# Tuning a nanobody against an Azospirillum SpoIIAA-like protein

A tryptophan on one of the target's helices is the landmark of this site, with a strand and several loops beside it. The target is a SpoIIAA-like protein from Azospirillum, possibly just one domain of it. All structures and binding outcomes here are computed, and none comes from a measurement.

Target sequence: MGTYSVTPTKWGLHVRMQGDLSITQRDAAIAEIAGHFNALRGKSWTSLIEFDHFQAENFRPERVVELVRLAKSCGHLRSAIVLTDWQWASTMADTMIAAGADDQVRIFVLPDWADEGCEIAMPWVLHGGAVPLVSEAA

Starting nanobody: EVQLVESGGGQVETGGSLRLSCQASGSTSSINYMAWFRQRPGKEREFVATIYFENDFTTYGSSVKGRFTISRDNAKSTVYLQMNSLKPEDTAVYYCYAVRGVRQSWGQGTQVTVSS

Numbering runs sequentially along each chain, without an antibody scheme. At the start, binder Phe37, Arg45 and Trp106 surround that tryptophan, target Trp86, while the CDR loops meet the target strand from Val105 to Val109 and its surroundings. Edits are always in the binder, and each mutant is built on the running best and compared with it.

## Mutant 1: Phe57 to Leu

Once Phe57 is changed to Leu, the predicted interaction is weakened. This CDR2 ring rests against target Glu116 and Ile120, whereas Leu reaches only Ile120. The smaller side chain probably covers less of the surface, so Phe stays.

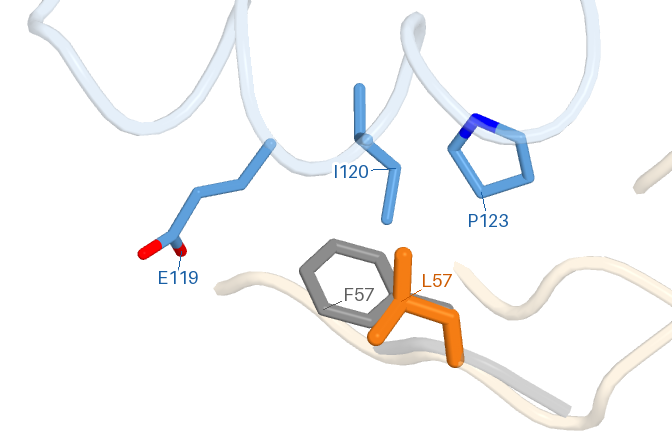
Phe57 to Leu near target Glu119, Ile120 and Pro123, with the old binder overlaid on the new pose; old side chains are gray, new ones orange and target residues blue. Dashes in these pictures mark polar contacts in a single prediction; some don't hold up in repeat predictions, and the text doesn't count them.

## Mutant 2: Glu54 to Phe

After Glu54 goes to Phe, the binder is expected to bind much more loosely. Glu54, in CDR2, touches Ala130 in a target loop, and the mutant has no reliable placement. A bulky hydrophobic ring may fit this edge poorly.

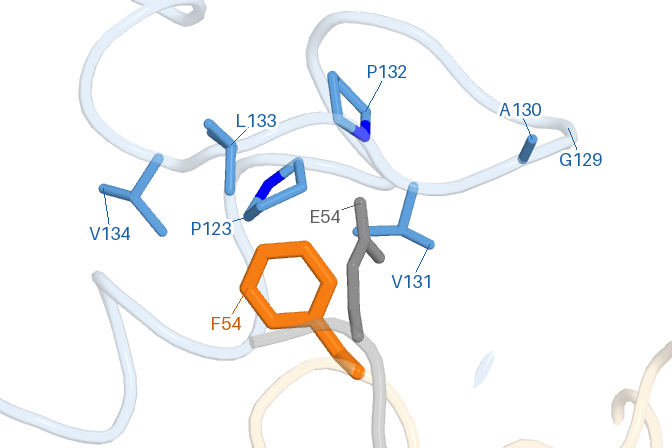
Glu54 to Phe beside target Pro123, Gly129 and Ala130.

## Mutant 3: Tyr52 to Arg

The model estimates that Tyr52 to Arg greatly diminishes binding. This CDR2 tyrosine lies against target Phe108 and Ile120, and with Arg the docking becomes uncertain. A flexible, charged side chain is plausibly a poor match for that greasy patch.

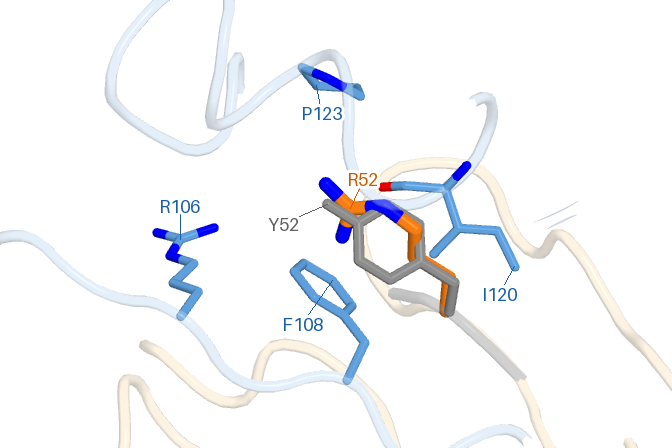
Tyr52 to Arg, overlaid on the earlier pose, with target Phe108 and Ile120.

## Mutant 4: Tyr33 to Arg

For Tyr33 to Arg, the predicted binding outlook is strongly negative. Tyr33, in CDR1, hydrogen bonds to the backbone of target Ile107 and Val109 and leans on Phe108. The mutant finds no convincing pose, perhaps because Arg is too long or its positive charge is awkward against the strand.

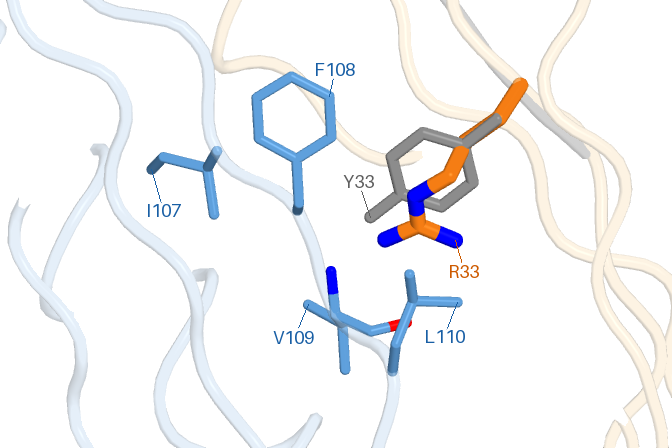
Tyr33 to Arg, overlaid on the earlier pose, with target Ile107 through Leu110.

## Mutant 5: Glu54 to His, Gly101 to Pro, Arg103 to Gly

The binder with Glu54 to His, Gly101 to Pro and Arg103 to Gly is predicted to bind far less avidly than the running best. Besides the Glu54 contact with target Ala130, the edits touch CDR3, where Gly101 pairs backbone to backbone with target Ile107 and Arg103 forms a salt bridge with target Asp102. Proline could distort that pairing and glycine cannot form the bridge, but with no dependable pose the causes stay entangled.

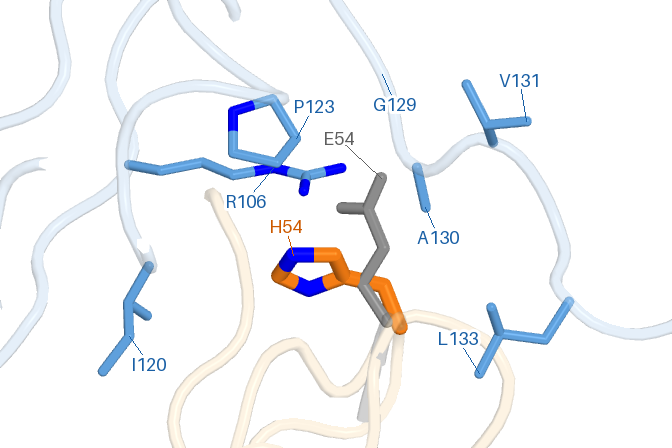
Glu54 to His, overlaid on the earlier pose, near target Pro123, Gly129 and Ala130.

## Mutant 6: Gly101 to Arg

With Gly101 to Arg, predicted binding improves. The backbone bond to target Ile107 survives, and the new side chain forms a salt bridge with target Asp103 and lies along target Arg106. These gains apparently outweigh the nearby like charge and the loss of the bond from binder Tyr33 to Ile107. This becomes the running best.

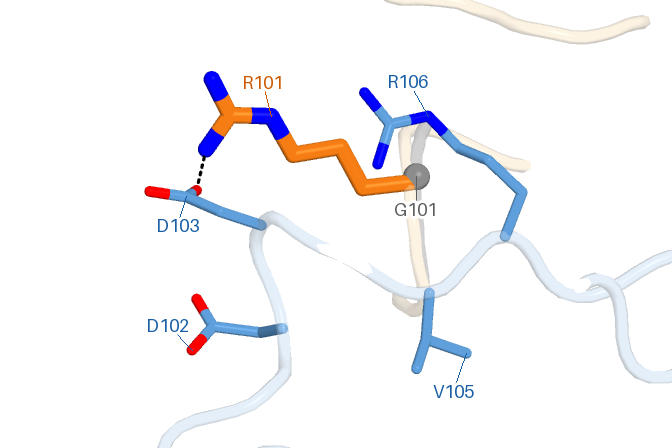
Gly101 to Arg with target Asp102, Asp103, Val105 and Arg106.

## Mutant 7: Ser29 to Phe

Once Ser29 becomes Phe, the modelled interaction is undermined. Neither side chain at this CDR1 position makes lasting contact with the target, and binder Arg101 even adds packing against target Asp103. The contacts don't explain the decline, and the edit is dropped.

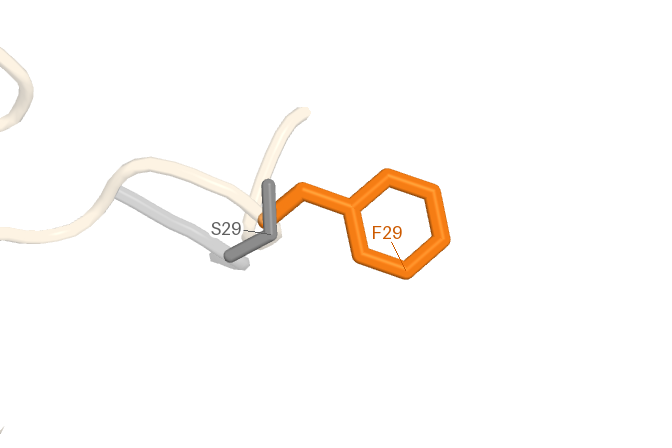
Ser29 to Phe, with no target residue near enough to draw.

## Mutant 8: Tyr33 to Phe

After Tyr33 goes to Phe, the binder is expected to bind more tightly. The hydrogen bond to the target Val109 backbone goes, and the ring nestles against Phe108 and Val109. Binder Tyr52 now bonds to that backbone, while binder Asn32 gains a bond to the Ile107 backbone and contact with Phe108. Removing the hydroxyl seems to let the neighbors engage the strand, and Phe33 is carried forward.

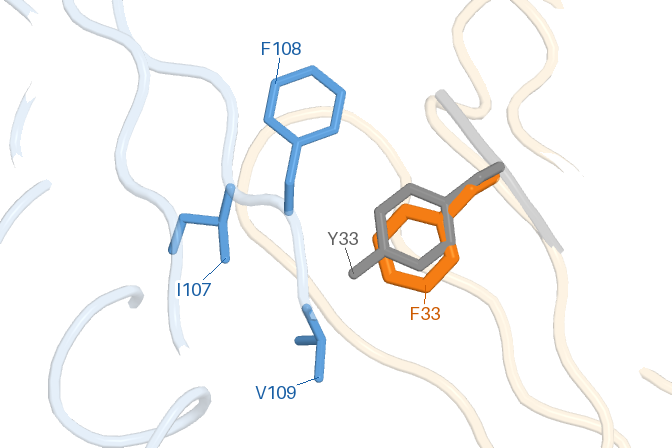
Tyr33 to Phe against target Ile107, Phe108 and Val109.

## Mutant 9: Phe33 to Leu, Tyr52 to Asn, Tyr97 to Phe

The model estimates that Phe33 to Leu, Tyr52 to Asn and Tyr97 to Phe together sharply reduce binding. All three original residues contact target Val109, with Tyr97 coming from CDR3, and the mutant cannot be placed with confidence. Asn looks too short to both reach that backbone and cover target Phe108, Leu110 and Ile120 as Tyr52 does, though this mutant doesn't isolate it.

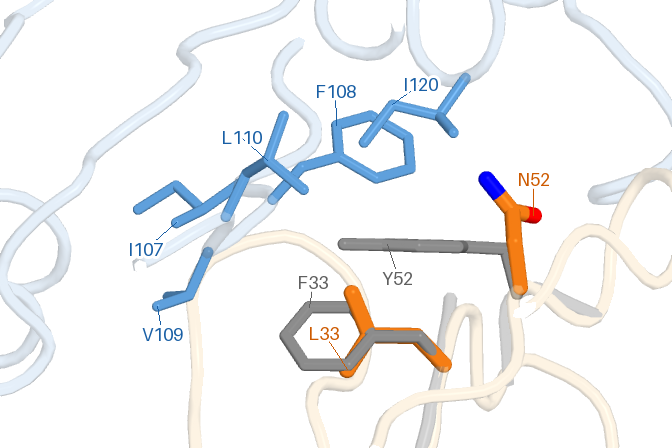
Tyr52 to Asn and Phe33 to Leu, overlaid on the earlier pose, with target Ile107 through Leu110 and Ile120.

## Mutant 10: Tyr52 to Phe

For Tyr52 to Phe, the computed outlook is very unfavorable. The ring still meets target Phe108, Leu110 and Ile120, but its bond to the Val109 backbone is gone. The pose shifts, and binder Glu54 loses a hydrogen bond it has been making to the target Ala130 backbone. Since only a hydroxyl is removed, that group probably helps hold CDR2 in register.

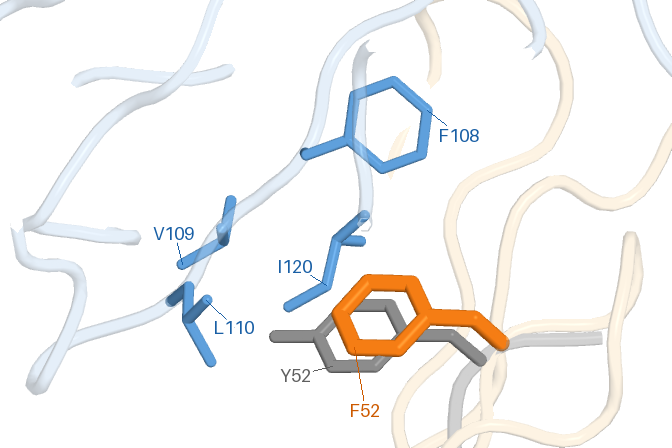
Tyr52 to Phe among target Phe108, Val109, Leu110 and Ile120.

## Mutant 11: Phe33 to Leu

The binder with Phe33 to Leu is predicted to bind about as avidly as the running best. Leu touches target Phe108 and Val109 just as Phe does, so an aromatic ring seems unnecessary here. This also points toward the other edits as the trouble in mutant 9. Phe33 stays for now.

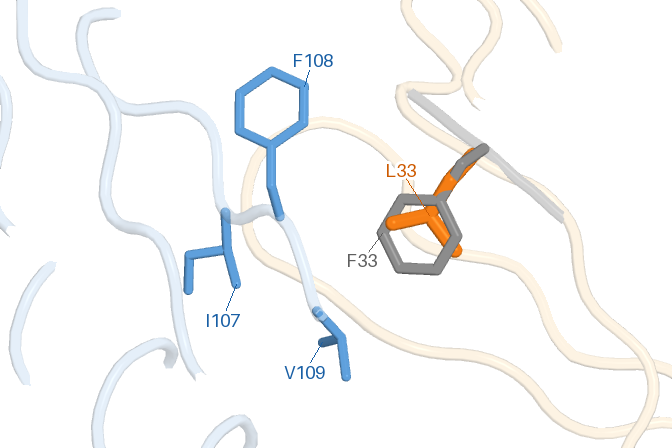
Phe33 to Leu against target Ile107, Phe108 and Val109.

## Mutant 12: Tyr52 to Leu, Phe57 to Arg, Arg103 to Tyr

With Tyr52 to Leu, Phe57 to Arg and Arg103 to Tyr, predicted binding deteriorates. Leu52 keeps only target Ile120 and gives up the Val109 backbone bond. Arg57 trades packing for salt bridges with target Glu116 and Glu119. Tyr103 stays against target Ile97 but swaps a salt bridge, by now with Asp94, for contact and a hydrogen bond with Asp102.

Elsewhere, binder Glu54 loses its bond to target Ala130, and binder Arg101 leaves target Arg106. The new polar contacts apparently don't cover the losses, and the set is dropped.

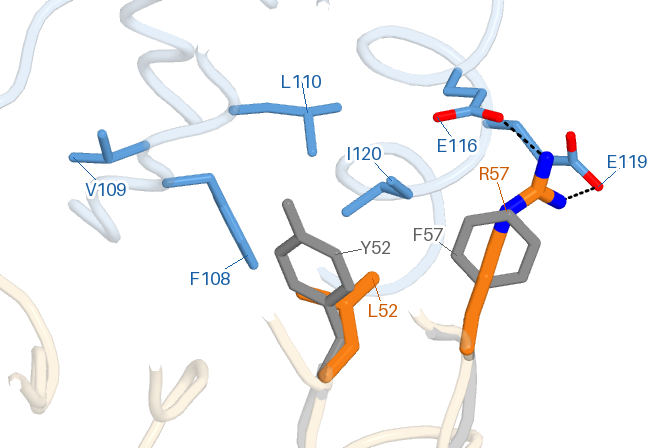
Tyr52 to Leu and Phe57 to Arg, with target Phe108, Val109, Glu116, Glu119 and Ile120.

## Mutant 13: Ser29 to Phe, Phe33 to Glu, Arg103 to Lys

Once Ser29 to Phe, Phe33 to Glu and Arg103 to Lys are made, the predicted interaction is strengthened. Glu33 keeps contact with target Phe108 and Val109 and adds a hydrogen bond to the Val109 backbone. Lys103 remains against target Ile97 without the Asp94 salt bridge, and Phe29 still has no steady partner.

Farther off, binder Lys65 gains a salt bridge with target Asp112, binder Tyr97 meets target Trp86, and binder Gln104 bonds to the Trp86 backbone. No single edit can take the credit, and all three enter the running best.

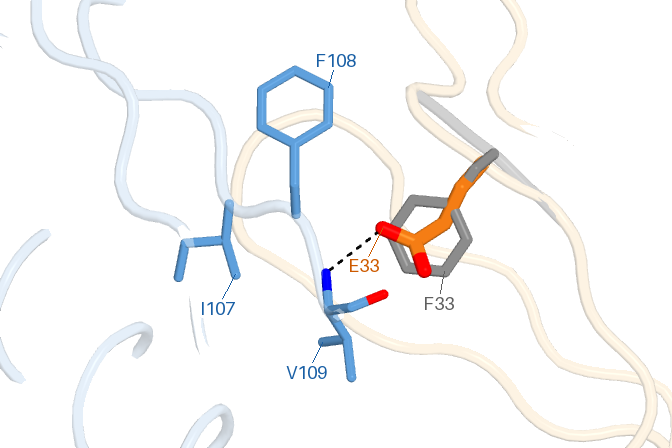
Phe33 to Glu against target Ile107, Phe108 and Val109.

## Mutant 14: Glu33 to Tyr, Tyr52 to Leu, Arg101 to Ala

After Glu33 to Tyr, Tyr52 to Leu and Arg101 to Ala, the binder is expected to bind far more loosely, and its placement is uncertain. Leu cannot make the Tyr52 bond to target Val109, Ala cannot bridge to target Asp103, and position 33 returns to a residue that fared worse than Phe. Any of these could contribute.

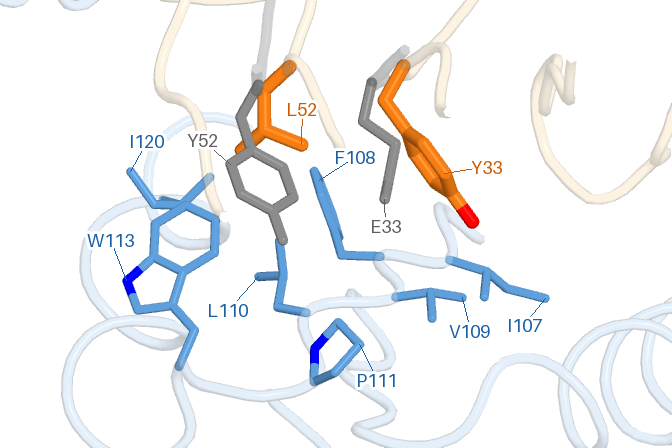
Tyr52 to Leu and Glu33 to Tyr, with target Ile107 through Pro111 and Ile120.

## Mutant 15: Asn32 to Leu

The model estimates that Asn32 to Leu cuts binding severely, leaving no trustworthy pose. This CDR1 asparagine sits against target Arg106 and Phe108 and hydrogen bonds to the Ile107 backbone. Leu is similar in size but lacks the amide, which suggests that the polar group matters.

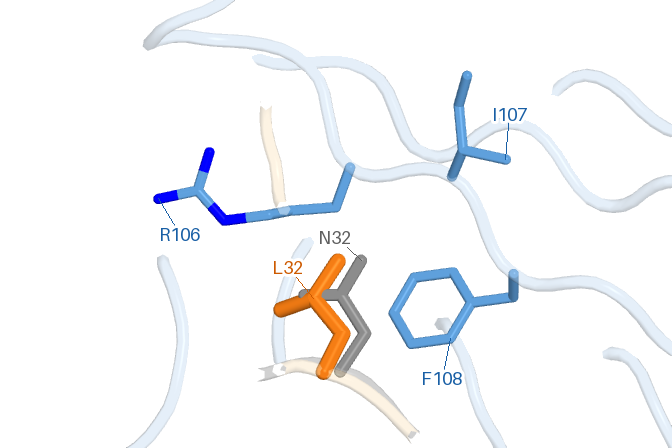
Asn32 to Leu, overlaid on the earlier pose, with target Arg106, Ile107 and Phe108.

## Mutant 16: Tyr52 to Trp, Asn55 to Asp, Thr59 to Asn

For Tyr52 to Trp, Asn55 to Asp and Thr59 to Asn, all in CDR2, the predicted outlook is decidedly negative, with the docking unresolved. Asn55 only grazes target Glu119 and Ile120, as Thr59 does Leu110. Trp is bulkier than Tyr and lacks its hydroxyl, and Asp55 might repel Glu119, but the effects can't be separated.

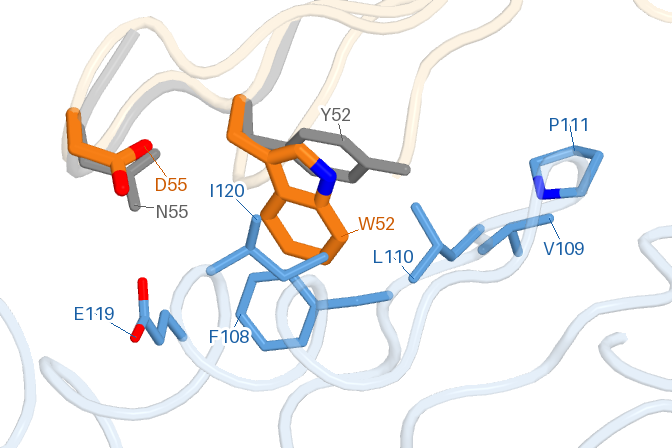
Tyr52 to Trp and Asn55 to Asp, overlaid on the earlier pose, with target Val109, Leu110, Glu119 and Ile120.

## Mutant 17: Glu54 to Pro, Tyr97 to Ser, Arg101 to Ile

The binder with Glu54 to Pro, Tyr97 to Ser and Arg101 to Ile is predicted to bind much less avidly than the running best. It gives up the glutamate that meets target Pro123, Gly129 and Ala130, a ring against target Trp86, and the charge that pairs with target Asp103. No clear pose emerges to show which loss matters most.

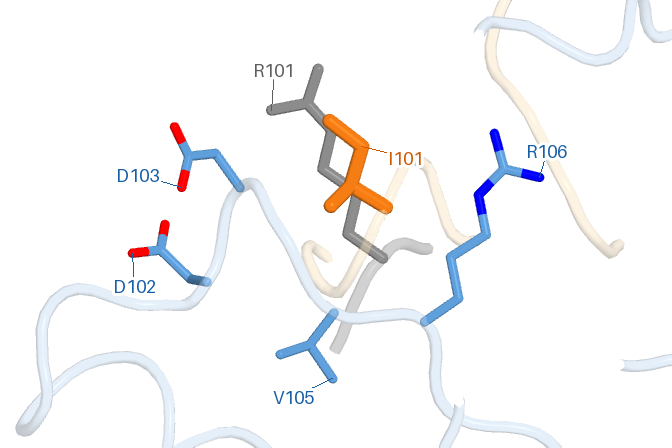
Arg101 to Ile near target Asp102, Asp103, Val105 and Arg106.

## What this target wants

The overall best is mutant 13, which carries Phe29, Glu33, Arg101 and Lys103. It has a confidently modelled interface and far better predicted binding than the starting nanobody.

Final sequence: EVQLVESGGGQVETGGSLRLSCQASGSTFSINEMAWFRQRPGKEREFVATIYFENDFTTYGSSVKGRFTISRDNAKSTVYLQMNSLKPEDTAVYYCYAVRRVKQSWGQGTQVTVSS

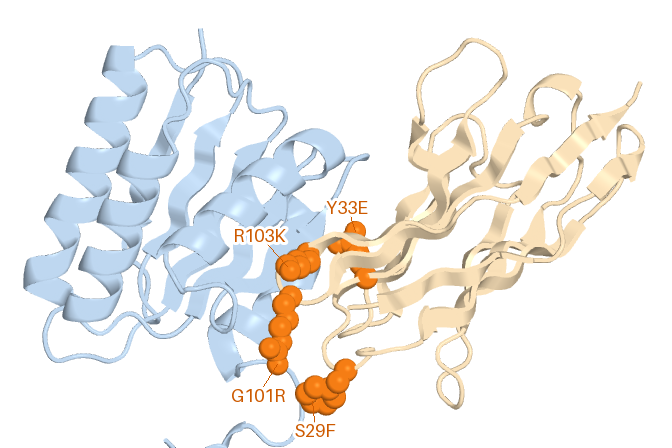
The final complex, with the target pale blue, the binder pale orange and side chains that differ from the start as orange spheres.

The predictions favor a binder that hydrogen bonds to the target's strand backbone while covering the hydrophobic side chains around it. Binder Tyr52 needs its hydroxyl for target Val109, with its ring against Leu110 and Ile120. Binder Asn32 supplies a compact polar group at target Ile107, and binder Arg101 combines backbone pairing there with a salt bridge to target Asp103. Position 33 is more forgiving: Phe and Leu both serve, as does Glu in the final combination.

Binder Phe37, Arg45, Tyr97 and Trp106 surround target Trp86, and binder Val102 fills a largely hydrophobic patch by target Ala93, Ile97, Val105 and Ile107, though none of these is tested alone. At the edge, the predictions favor keeping binder Glu54 and Phe57. They argue against Arg at 33, Leu at 32 or 57, Phe at 54, and every replacement tried for Tyr52.